The target is an SprT family zinc-dependent metalloprotease from Bacillus: MKFSVEELSAIAKDFLQEEYGLPLTINIEISSKMTSTFGVFYVKSVKERVPKVIRLSKNLIIHQEKDIIIDVLKHELVHYACFIQGKPFRDKDTYFKQELARVGSSRTRTYEFKGKVYCYECKKCGETIHARMKGYEKKYVHRNCRGKFKFIGEGIGA

The starting design is a 74-residue minibinder: VLVLLIDKENARNYFILKFPDDIDLEEAESSALDELRSRGLDPSKFEVLLYPSGDDEESEEAFEDYIEDKIEQQ

Backbone model:
Amino acid sequence: MKFSVEELSAIAKDFLQEEYGLPLTINIEISSKMTSTFGVFYVKSVKERVPKVIRLSKNLIIHQEKDIIIDVLKHELVHYACFIQGKPFRDKDTYFKQELARVGSSRTRTYEFKGKVYCYECKKCGETIHARMKGYEKKYVHRNCRGKFKFIGEGIGA
Amino acid sequence: VLVLLIDKENARNYFILKFPDDIDLEEAESSALDELRSRGLDPSKFEVLLYPSGDDEESEEAFEDYIEDKIEQQ
């Protein structure tokens, strides 16, 4: 892994102190179960202004370059900072978007997913798709031909 | 807006509640706790999590990942 939790926490504390004058009061966790997103910030209570945790994908930490990993971390830290300061803190909020732009972090940068994917084949037309999680065939059908999918194996996305 | 309610002692015992996207988040939090009470459940036995970013699909997937980690830890 390109960073330990301790290294990520140190980077986070430095960023919050420099940009916001805030301490980091929550844990940063790395999870192997995060297949749908690179990072999340969870809130325990809006009313009591209690943050819960920042979680980062293990896949992100293993496969992406360090600058991408730091950009993902900064995105979640801006959520945290806006939340702690009582500011609008959701992705859709203009204030939050302006803060992302100001600190040079943006969820609008497209990152190629690297890591384990689950491969499915449309039973009707034979087209294959790659999904980040198991169970795709239970929720979806092929958009073009409406065929059901079958699981055909695991791969590495690029 | 999705809210996760997850039993602190049994991560397989959870609810994902959906609220309008324009809801006041304090109201969503209060309504989620009231939903537990209406089901005869003790809110102090549940962890309440709000996801401030993403659409409902991203939120549900992120919550499912969190739940799987909690199940594995228990």
């Amino acid at each position: 892994m390109k960073f330990s939790v301790e290294e990520l926490s140190a980077i986070a504390k430095d960023f919050l102190q420099e940009e916001y004058g805030l301490p980091l009061t929550i844990n940063i966790e790395i999870s192997s179960k995060m297949t749908s997103t690179f990072g999340v910030f969870y809130v325990k209570s809006v009313k009591e202004r209690v943050p819960k945790v920042i979680r980062l994908s293990k896949n992100l930490i293993i496969h992406q370059e360090k600058d991408i990993i730091i950009d993902v971390l900064k995105h979640e830290l801006v959520h945290y900072a806006c939340f702690i300061q009582g500011k609008p803190f959701r992705d859709k909020d203009t204030y939050f978007k302006q803060e992302l732009a100001r600190v040079g972090s943006s969820r609008t940068r497209t990152y190629e997913f690297k890591g384990k994917v689950y491969c499915y084949e449309c039973k009707k037309c034979g087209e294959t798709i790659h999904a980040r999680m198991k169970g795709y065939e239970k929720k979806y059908v092929h958009r073009n031909c409406r065929g059901k999918f079958k699981f055909i194996g695991e791969g590495i996305g690029a | 807006v999705l809210v996760l309610l997850i039993d602190k002692e049994n991560a397989r015992n959870y609810f994902i509640l959906k609220f309008p996207d324009d809801i006041d988040l304090e109201e969503a939090e209060s309504s989620a706790l009231d939903e537990l009470r209406s089901r005869g459940l003790d809110p102090s036995k549940f962890e309440v999590l709000l996801y401030p970013s993403g659409d409902d699909e991203e939120s549900e997937e992120a919550f499912e990942d969190y739940i799987e980690d909690k199940i594995e830890q228990q």

The site centres on the target strand from Val40 to Ser45, flanked by loops carrying Lys33 and Phe89 to Lys92, with Lys52 and Arg55 nearby. The binder meets it with its first helix, its third strand, the following loop and its second helix. Every structure and binding effect described here is a computed prediction, not a measurement. Each candidate is built on and compared with the reference, the best design up to that point.

With Glu29Asn in place, the target is predicted to be engaged far worse than by the reference. Glu29, in the first helix, hydrogen-bonds to target Ser45 and the backbone of Val46 and Lys47. Asparagine keeps only the Val46 bond, probably because it is too short to span this loop and lacks a carboxylate's appetite for backbone amides.

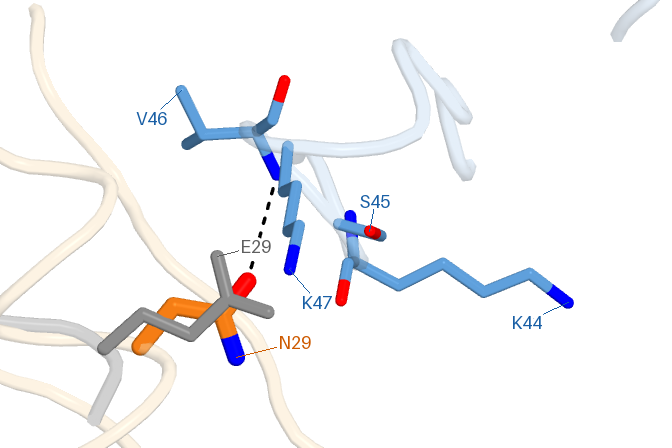
Glu29Asn beside target Ser45, Val46 and Lys47, with the old side chain gray, the new one orange and target residues blue. Only one of the repeated predictions is pictured each time, with dashes for its possible hydrogen bonds; the text goes by what most predictions agree on, which may be fewer bonds.

The Tyr66Asp variant is computed to bind much more weakly. Tyr66, in the second helix, lies against target Tyr42 and Arg55. Aspartate still touches Tyr42, hydrogen-bonds to it and Ser31, and forms a salt bridge with Arg55. These polar gains apparently cannot replace the ring's broad packing surface.

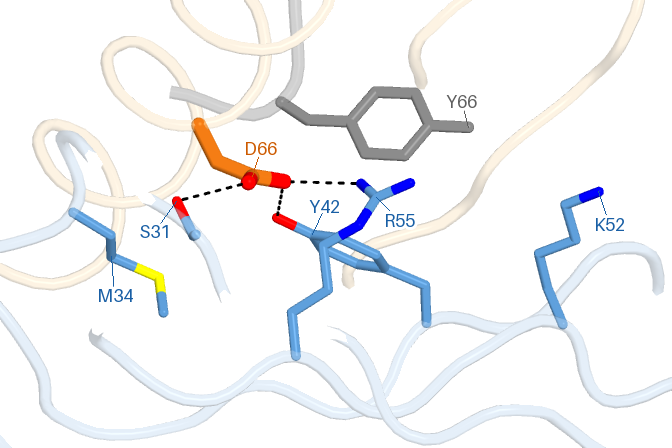
Tyr66Asp with target Ser31, Tyr42 and Arg55.

In this binder, Leu50Thr+Glu57Asp reduces predicted binding. Thr50 preserves the third strand's backbone hydrogen bond to target Val43. In the second helix, Asp57 gives up a marginal touch on target Tyr140, and elsewhere binder Glu26 leaves target Val46. Neither mutation can be singled out as the cause.

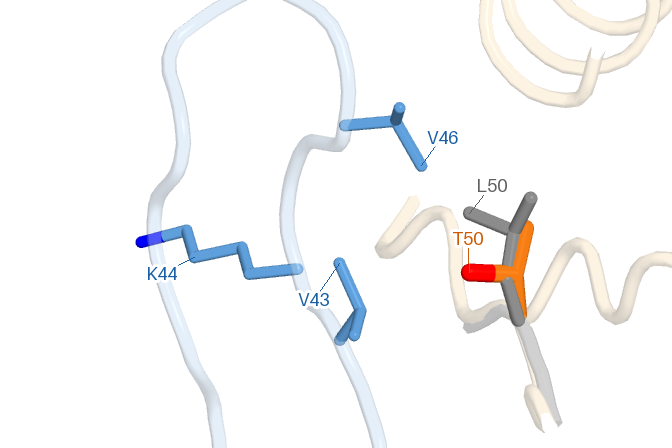
Leu50Thr near target Val43, Lys44 and Val46.

With Leu49Phe, modelled engagement is worse than the reference's. Both side chains reach from the third strand to target Tyr42 and Lys52, so the contacts do not explain the drop. The rigid ring may simply fit less well.

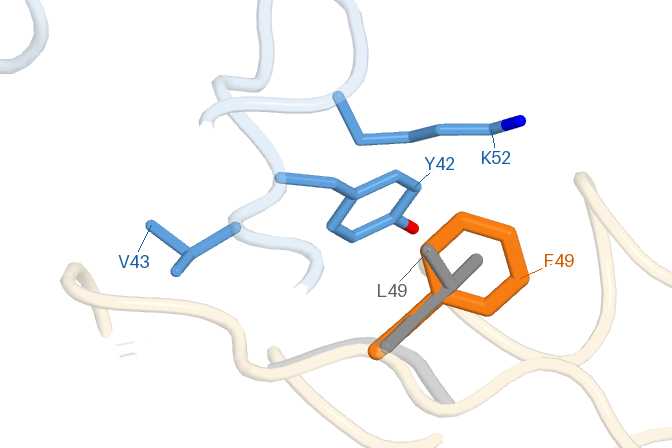
Leu49Phe with target Tyr42, Val43 and Lys52.

All told, Glu47Asp+Tyr66Glu is predicted to bind far more weakly. The shorter Asp47, in the third strand, loses the salt bridge to target Lys52. Glu66 pairs with target Arg55 but no longer packs on Tyr42, and binder Asp69 loses its own bridge to Arg55. The result fits a need for the ring at position 66, though either mutation could contribute.

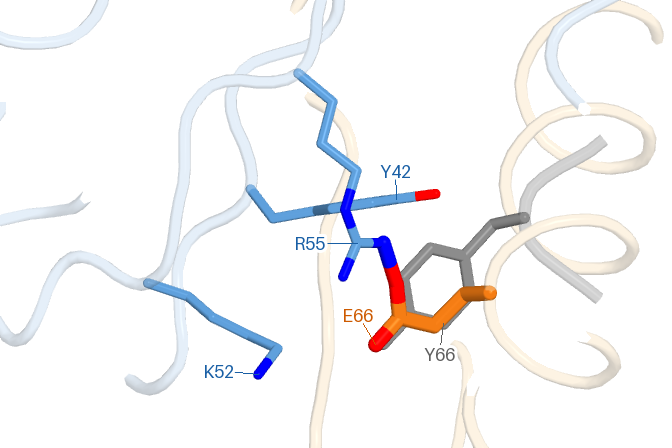
Tyr66Glu with target Tyr42, Lys52 and Arg55.

Asp21Ala+Gly54Asp boosts predicted binding, and this candidate becomes the reference. Both positions lie in binder loops. Ala21 keeps a backbone hydrogen bond to target Arg90 but drops the one to Lys92. Gly54 offered only a backbone bond to target Asp91, whereas Asp54 forms a salt bridge with Arg90, packs on Lys92 and hydrogen-bonds to its backbone. An acid plausibly suits these basic residues, but the credit belongs to the pair.

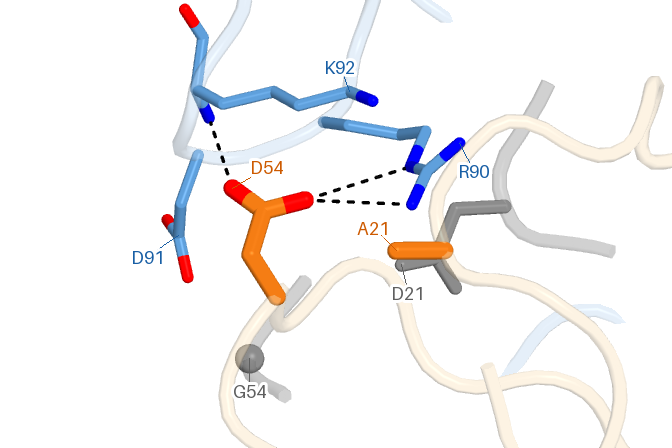
Asp21Ala+Gly54Asp beside target Arg90, Asp91 and Lys92.

With Asp69Glu, the target is expected to be held less well. Either acid on the second helix hydrogen-bonds to target Ser31, packs on Lys33 and pairs with Arg55. The extra methylene reaches no new partner, and the contacts leave the decline unexplained.

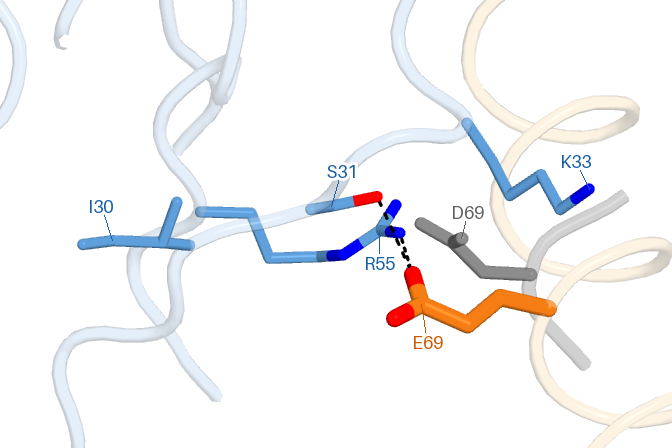
Asp69Glu with target Ser31, Lys33 and Arg55.

The Lys70Glu variant is computed to bind more strongly and is carried forward. Lys70, in the second helix, has no steady target contact, while glutamate forms a salt bridge with target Arg55. Reversing the charge near an arginine is the likely benefit. It comes despite the loss of hydrogen bonds from binder Ala21 and Asp54 to the target's Arg90 and Lys92.

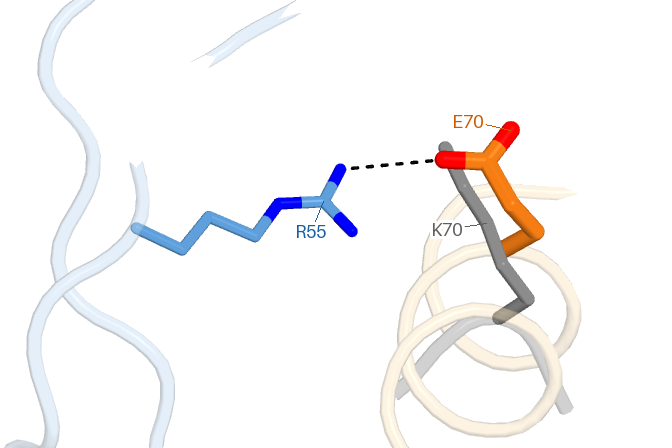
Lys70Glu with target Arg55.

On this new reference, Asp69Glu leaves predicted binding about the same. Glu69 keeps the contacts with target Ser31 and Lys33 and still packs on Arg55, but loses the salt bridge to it. Binder Glu70 may cushion that loss, which suggests that a mutation's cost depends on its neighbours. Asp69 stays.

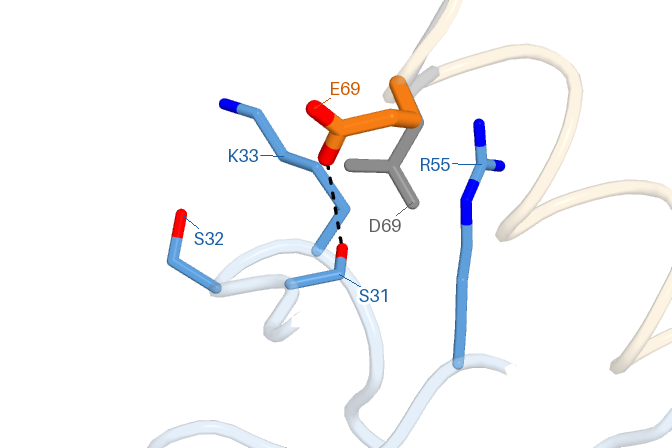
Asp69Glu near target Ser31, Lys33 and Arg55, with the old binder laid onto the new pose.

With Ser53Ile in place, modelled engagement is far worse. Ser53, in the loop after the third strand, makes a backbone hydrogen bond to target Arg90, whereas isoleucine merely grazes Asp91. Binder Leu49 and Tyr51 also come off target Tyr42, and Leu50 stops packing on Val43. A bulky, branched side chain may distort the loop and shift the adjoining strand.

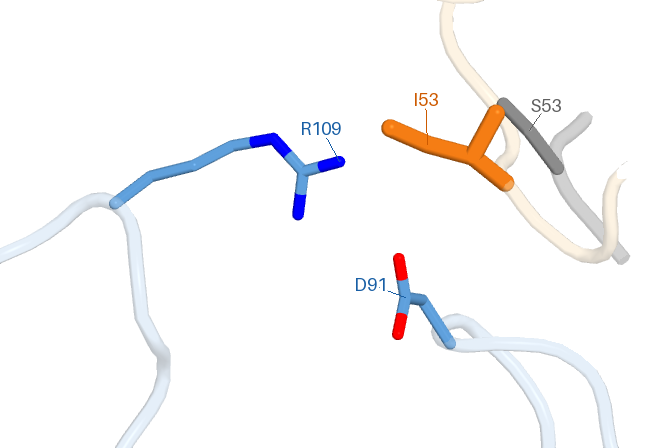
Ser53Ile with target Asp91 and Arg109.

Taken together, Val48Ile+Leu49Phe is predicted to bind much more weakly. Position 48 in the third strand only brushes target Val43 and Lys44, before and after. Phe49 keeps target Lys52 but loses Tyr42, and binder Leu50 stops packing on Val43. Phenylalanine is the likelier culprit, given its earlier showing alone.

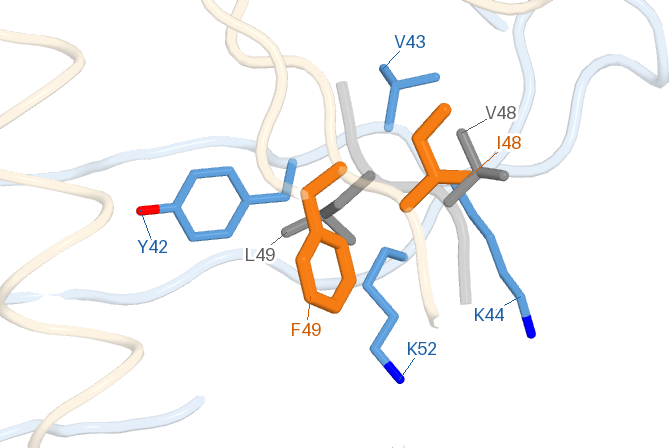
Val48Ile+Leu49Phe with target Tyr42, Val43, Lys44 and Lys52.

Glu64Arg makes no appreciable difference to computed binding, and the reference stands. Neither side chain at this second-helix position steadily contacts the target, which probably explains why even a charge reversal is tolerated.

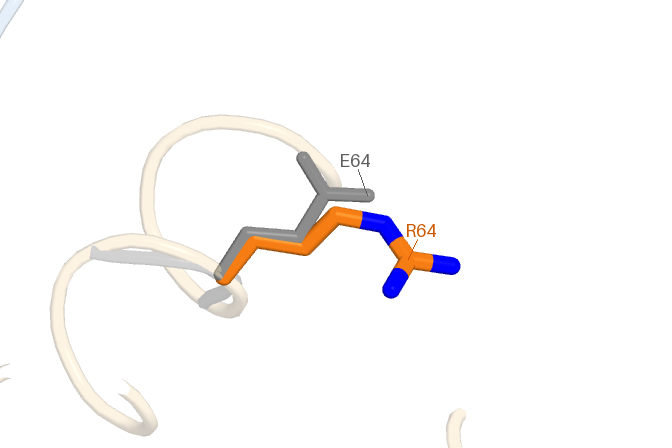
Glu64Arg, with no target residue close enough to be drawn.

With Leu49Phe alone on the current reference, predicted engagement is far poorer. The ring keeps target Lys52 but trades Tyr42 for Lys44, and binder Tyr51 also loses Tyr42. Phenylalanine thus does harm without help from Val48Ile, again suggesting a poor fit where leucine sits comfortably.

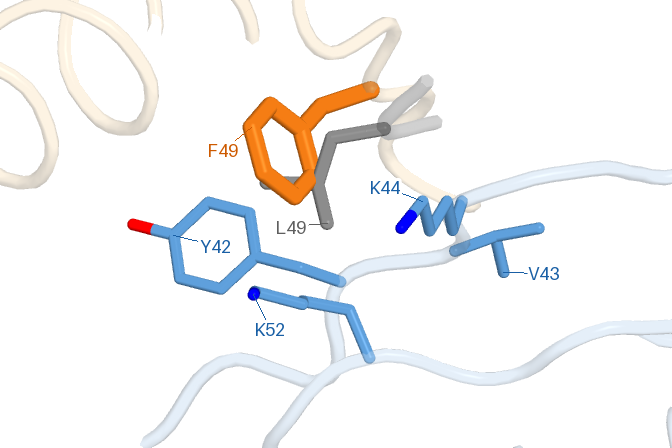
Leu49Phe among target Tyr42, Lys44 and Lys52.

The Leu49Met+Leu50Val variant is expected to bind far more weakly. Met49 retains leucine's partners, target Tyr42 and Lys52. Val50 keeps the backbone bond to target Val43 and the contact with Val46, but no longer packs on Val43. Like Thr50, it is short and branches close to the backbone, though neither is tested alone.

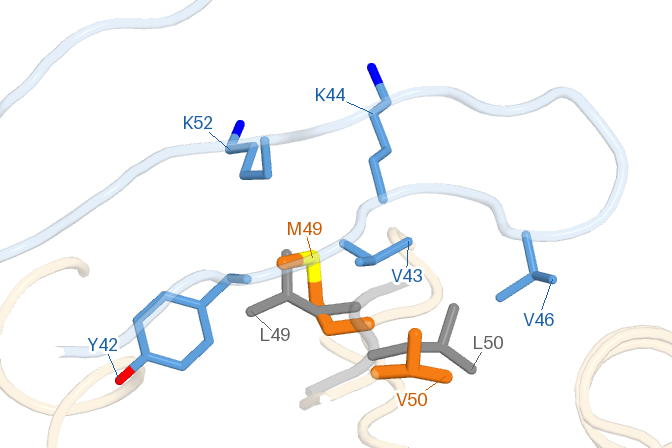
Leu49Met+Leu50Val with target Tyr42, Val43, Val46 and Lys52.

Tyr51Leu improves predicted binding and gives a new reference. Tyr51, just past the third strand, packs on target Val40 and Tyr42. Leucine keeps Tyr42, and binder Ala62 takes up the contact with Val40, although Leu50 stops packing on Val43. The smaller side chain may let the second helix settle closer.

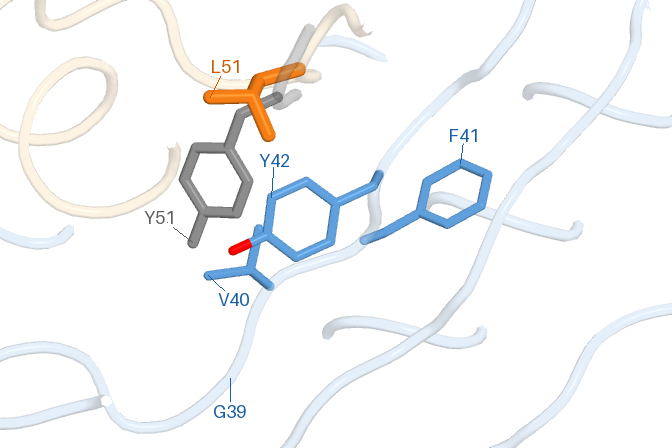
Tyr51Leu beside target Val40 and Tyr42.

With Pro52Glu, the target is engaged less well in the model. This loop proline nestles against target Phe41, His79 and Phe89. Glutamate keeps the latter two and the backbone bond to Asp91, but exchanges packing on Phe41 for a hydrogen bond to its backbone. It also approaches target Glu76, so repulsion and lost nonpolar contact are plausible costs.

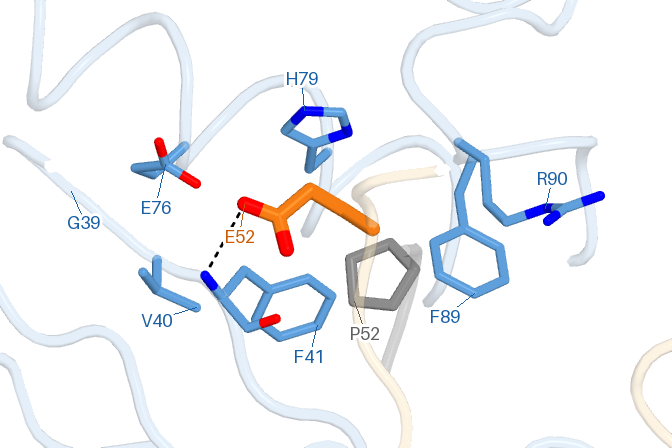
Pro52Glu among target Phe41, Glu76, His79 and Phe89.

The Ala21Pro variant is predicted to bind about as well as the reference and is not adopted. Both residues only skim target Arg90 and Lys92, so this loop position appears to have little at stake.

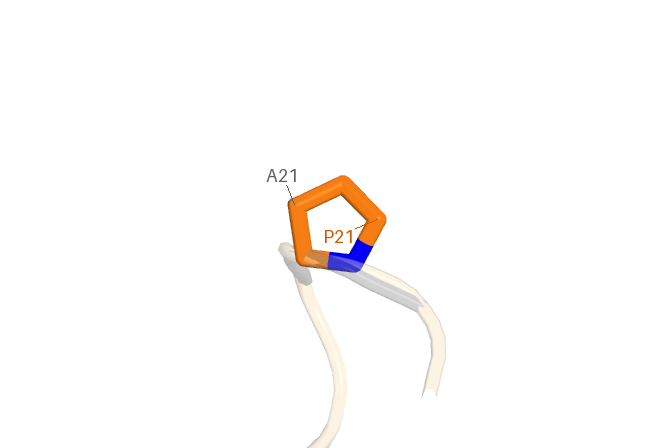
Ala21Pro with the old binder laid onto the new pose and no target residue close enough to be drawn.

The best design carries Asp21Ala+Tyr51Leu+Gly54Asp+Lys70Glu. It is predicted to bind far better than the starting design, with a confidently modelled interface: VLVLLIDKENARNYFILKFPADIDLEEAESSALDELRSRGLDPSKFEVLLLPSDDDEESEEAFEDYIEDEIEQQ

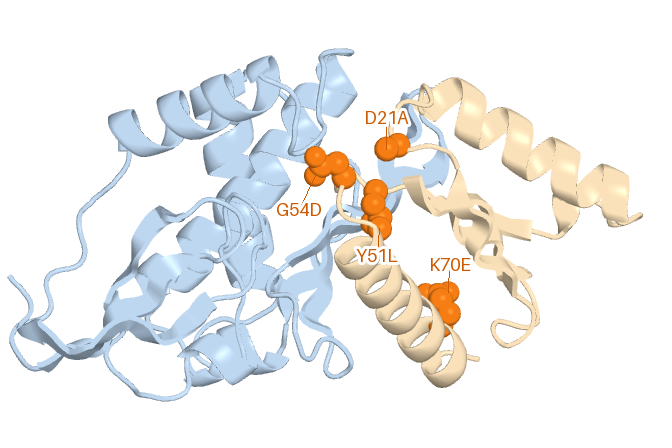
The final complex, with the target pale blue, the binder pale orange and the side chains that differ from the start as orange spheres.

The predictions favor a binder that pairs its backbone with target Val43 and covers the surrounding surface with well-fitting side chains. That means leucine at binder positions 49 and 51, proline at 52 against target Phe41, His79 and Phe89, and tyrosine at 66 against target Tyr42 and Arg55. Leucine at 50 is also worth keeping, though its replacements appear only alongside other mutations.

Around this core, the models favor acids of suitable reach. Binder Glu29 holds the target's Ser45 to Lys47 stretch, Asp69 and Glu70 share target Arg55, and Glu47 pairs with target Lys52. Asp54 is supported only together with Ala21. In the final model it packs on target Lys92 and sits near the like-charged Asp91, without its earlier bridge to Arg90.

The changes to avoid, on these predictions, are asparagine at binder position 29, phenylalanine at 49, glutamate at 52, isoleucine in place of the small Ser53, and an acid in place of Tyr66, even one that gains a salt bridge. Positions 21 and 64 have little contact with the target in the later models and look like the most forgiving places to vary.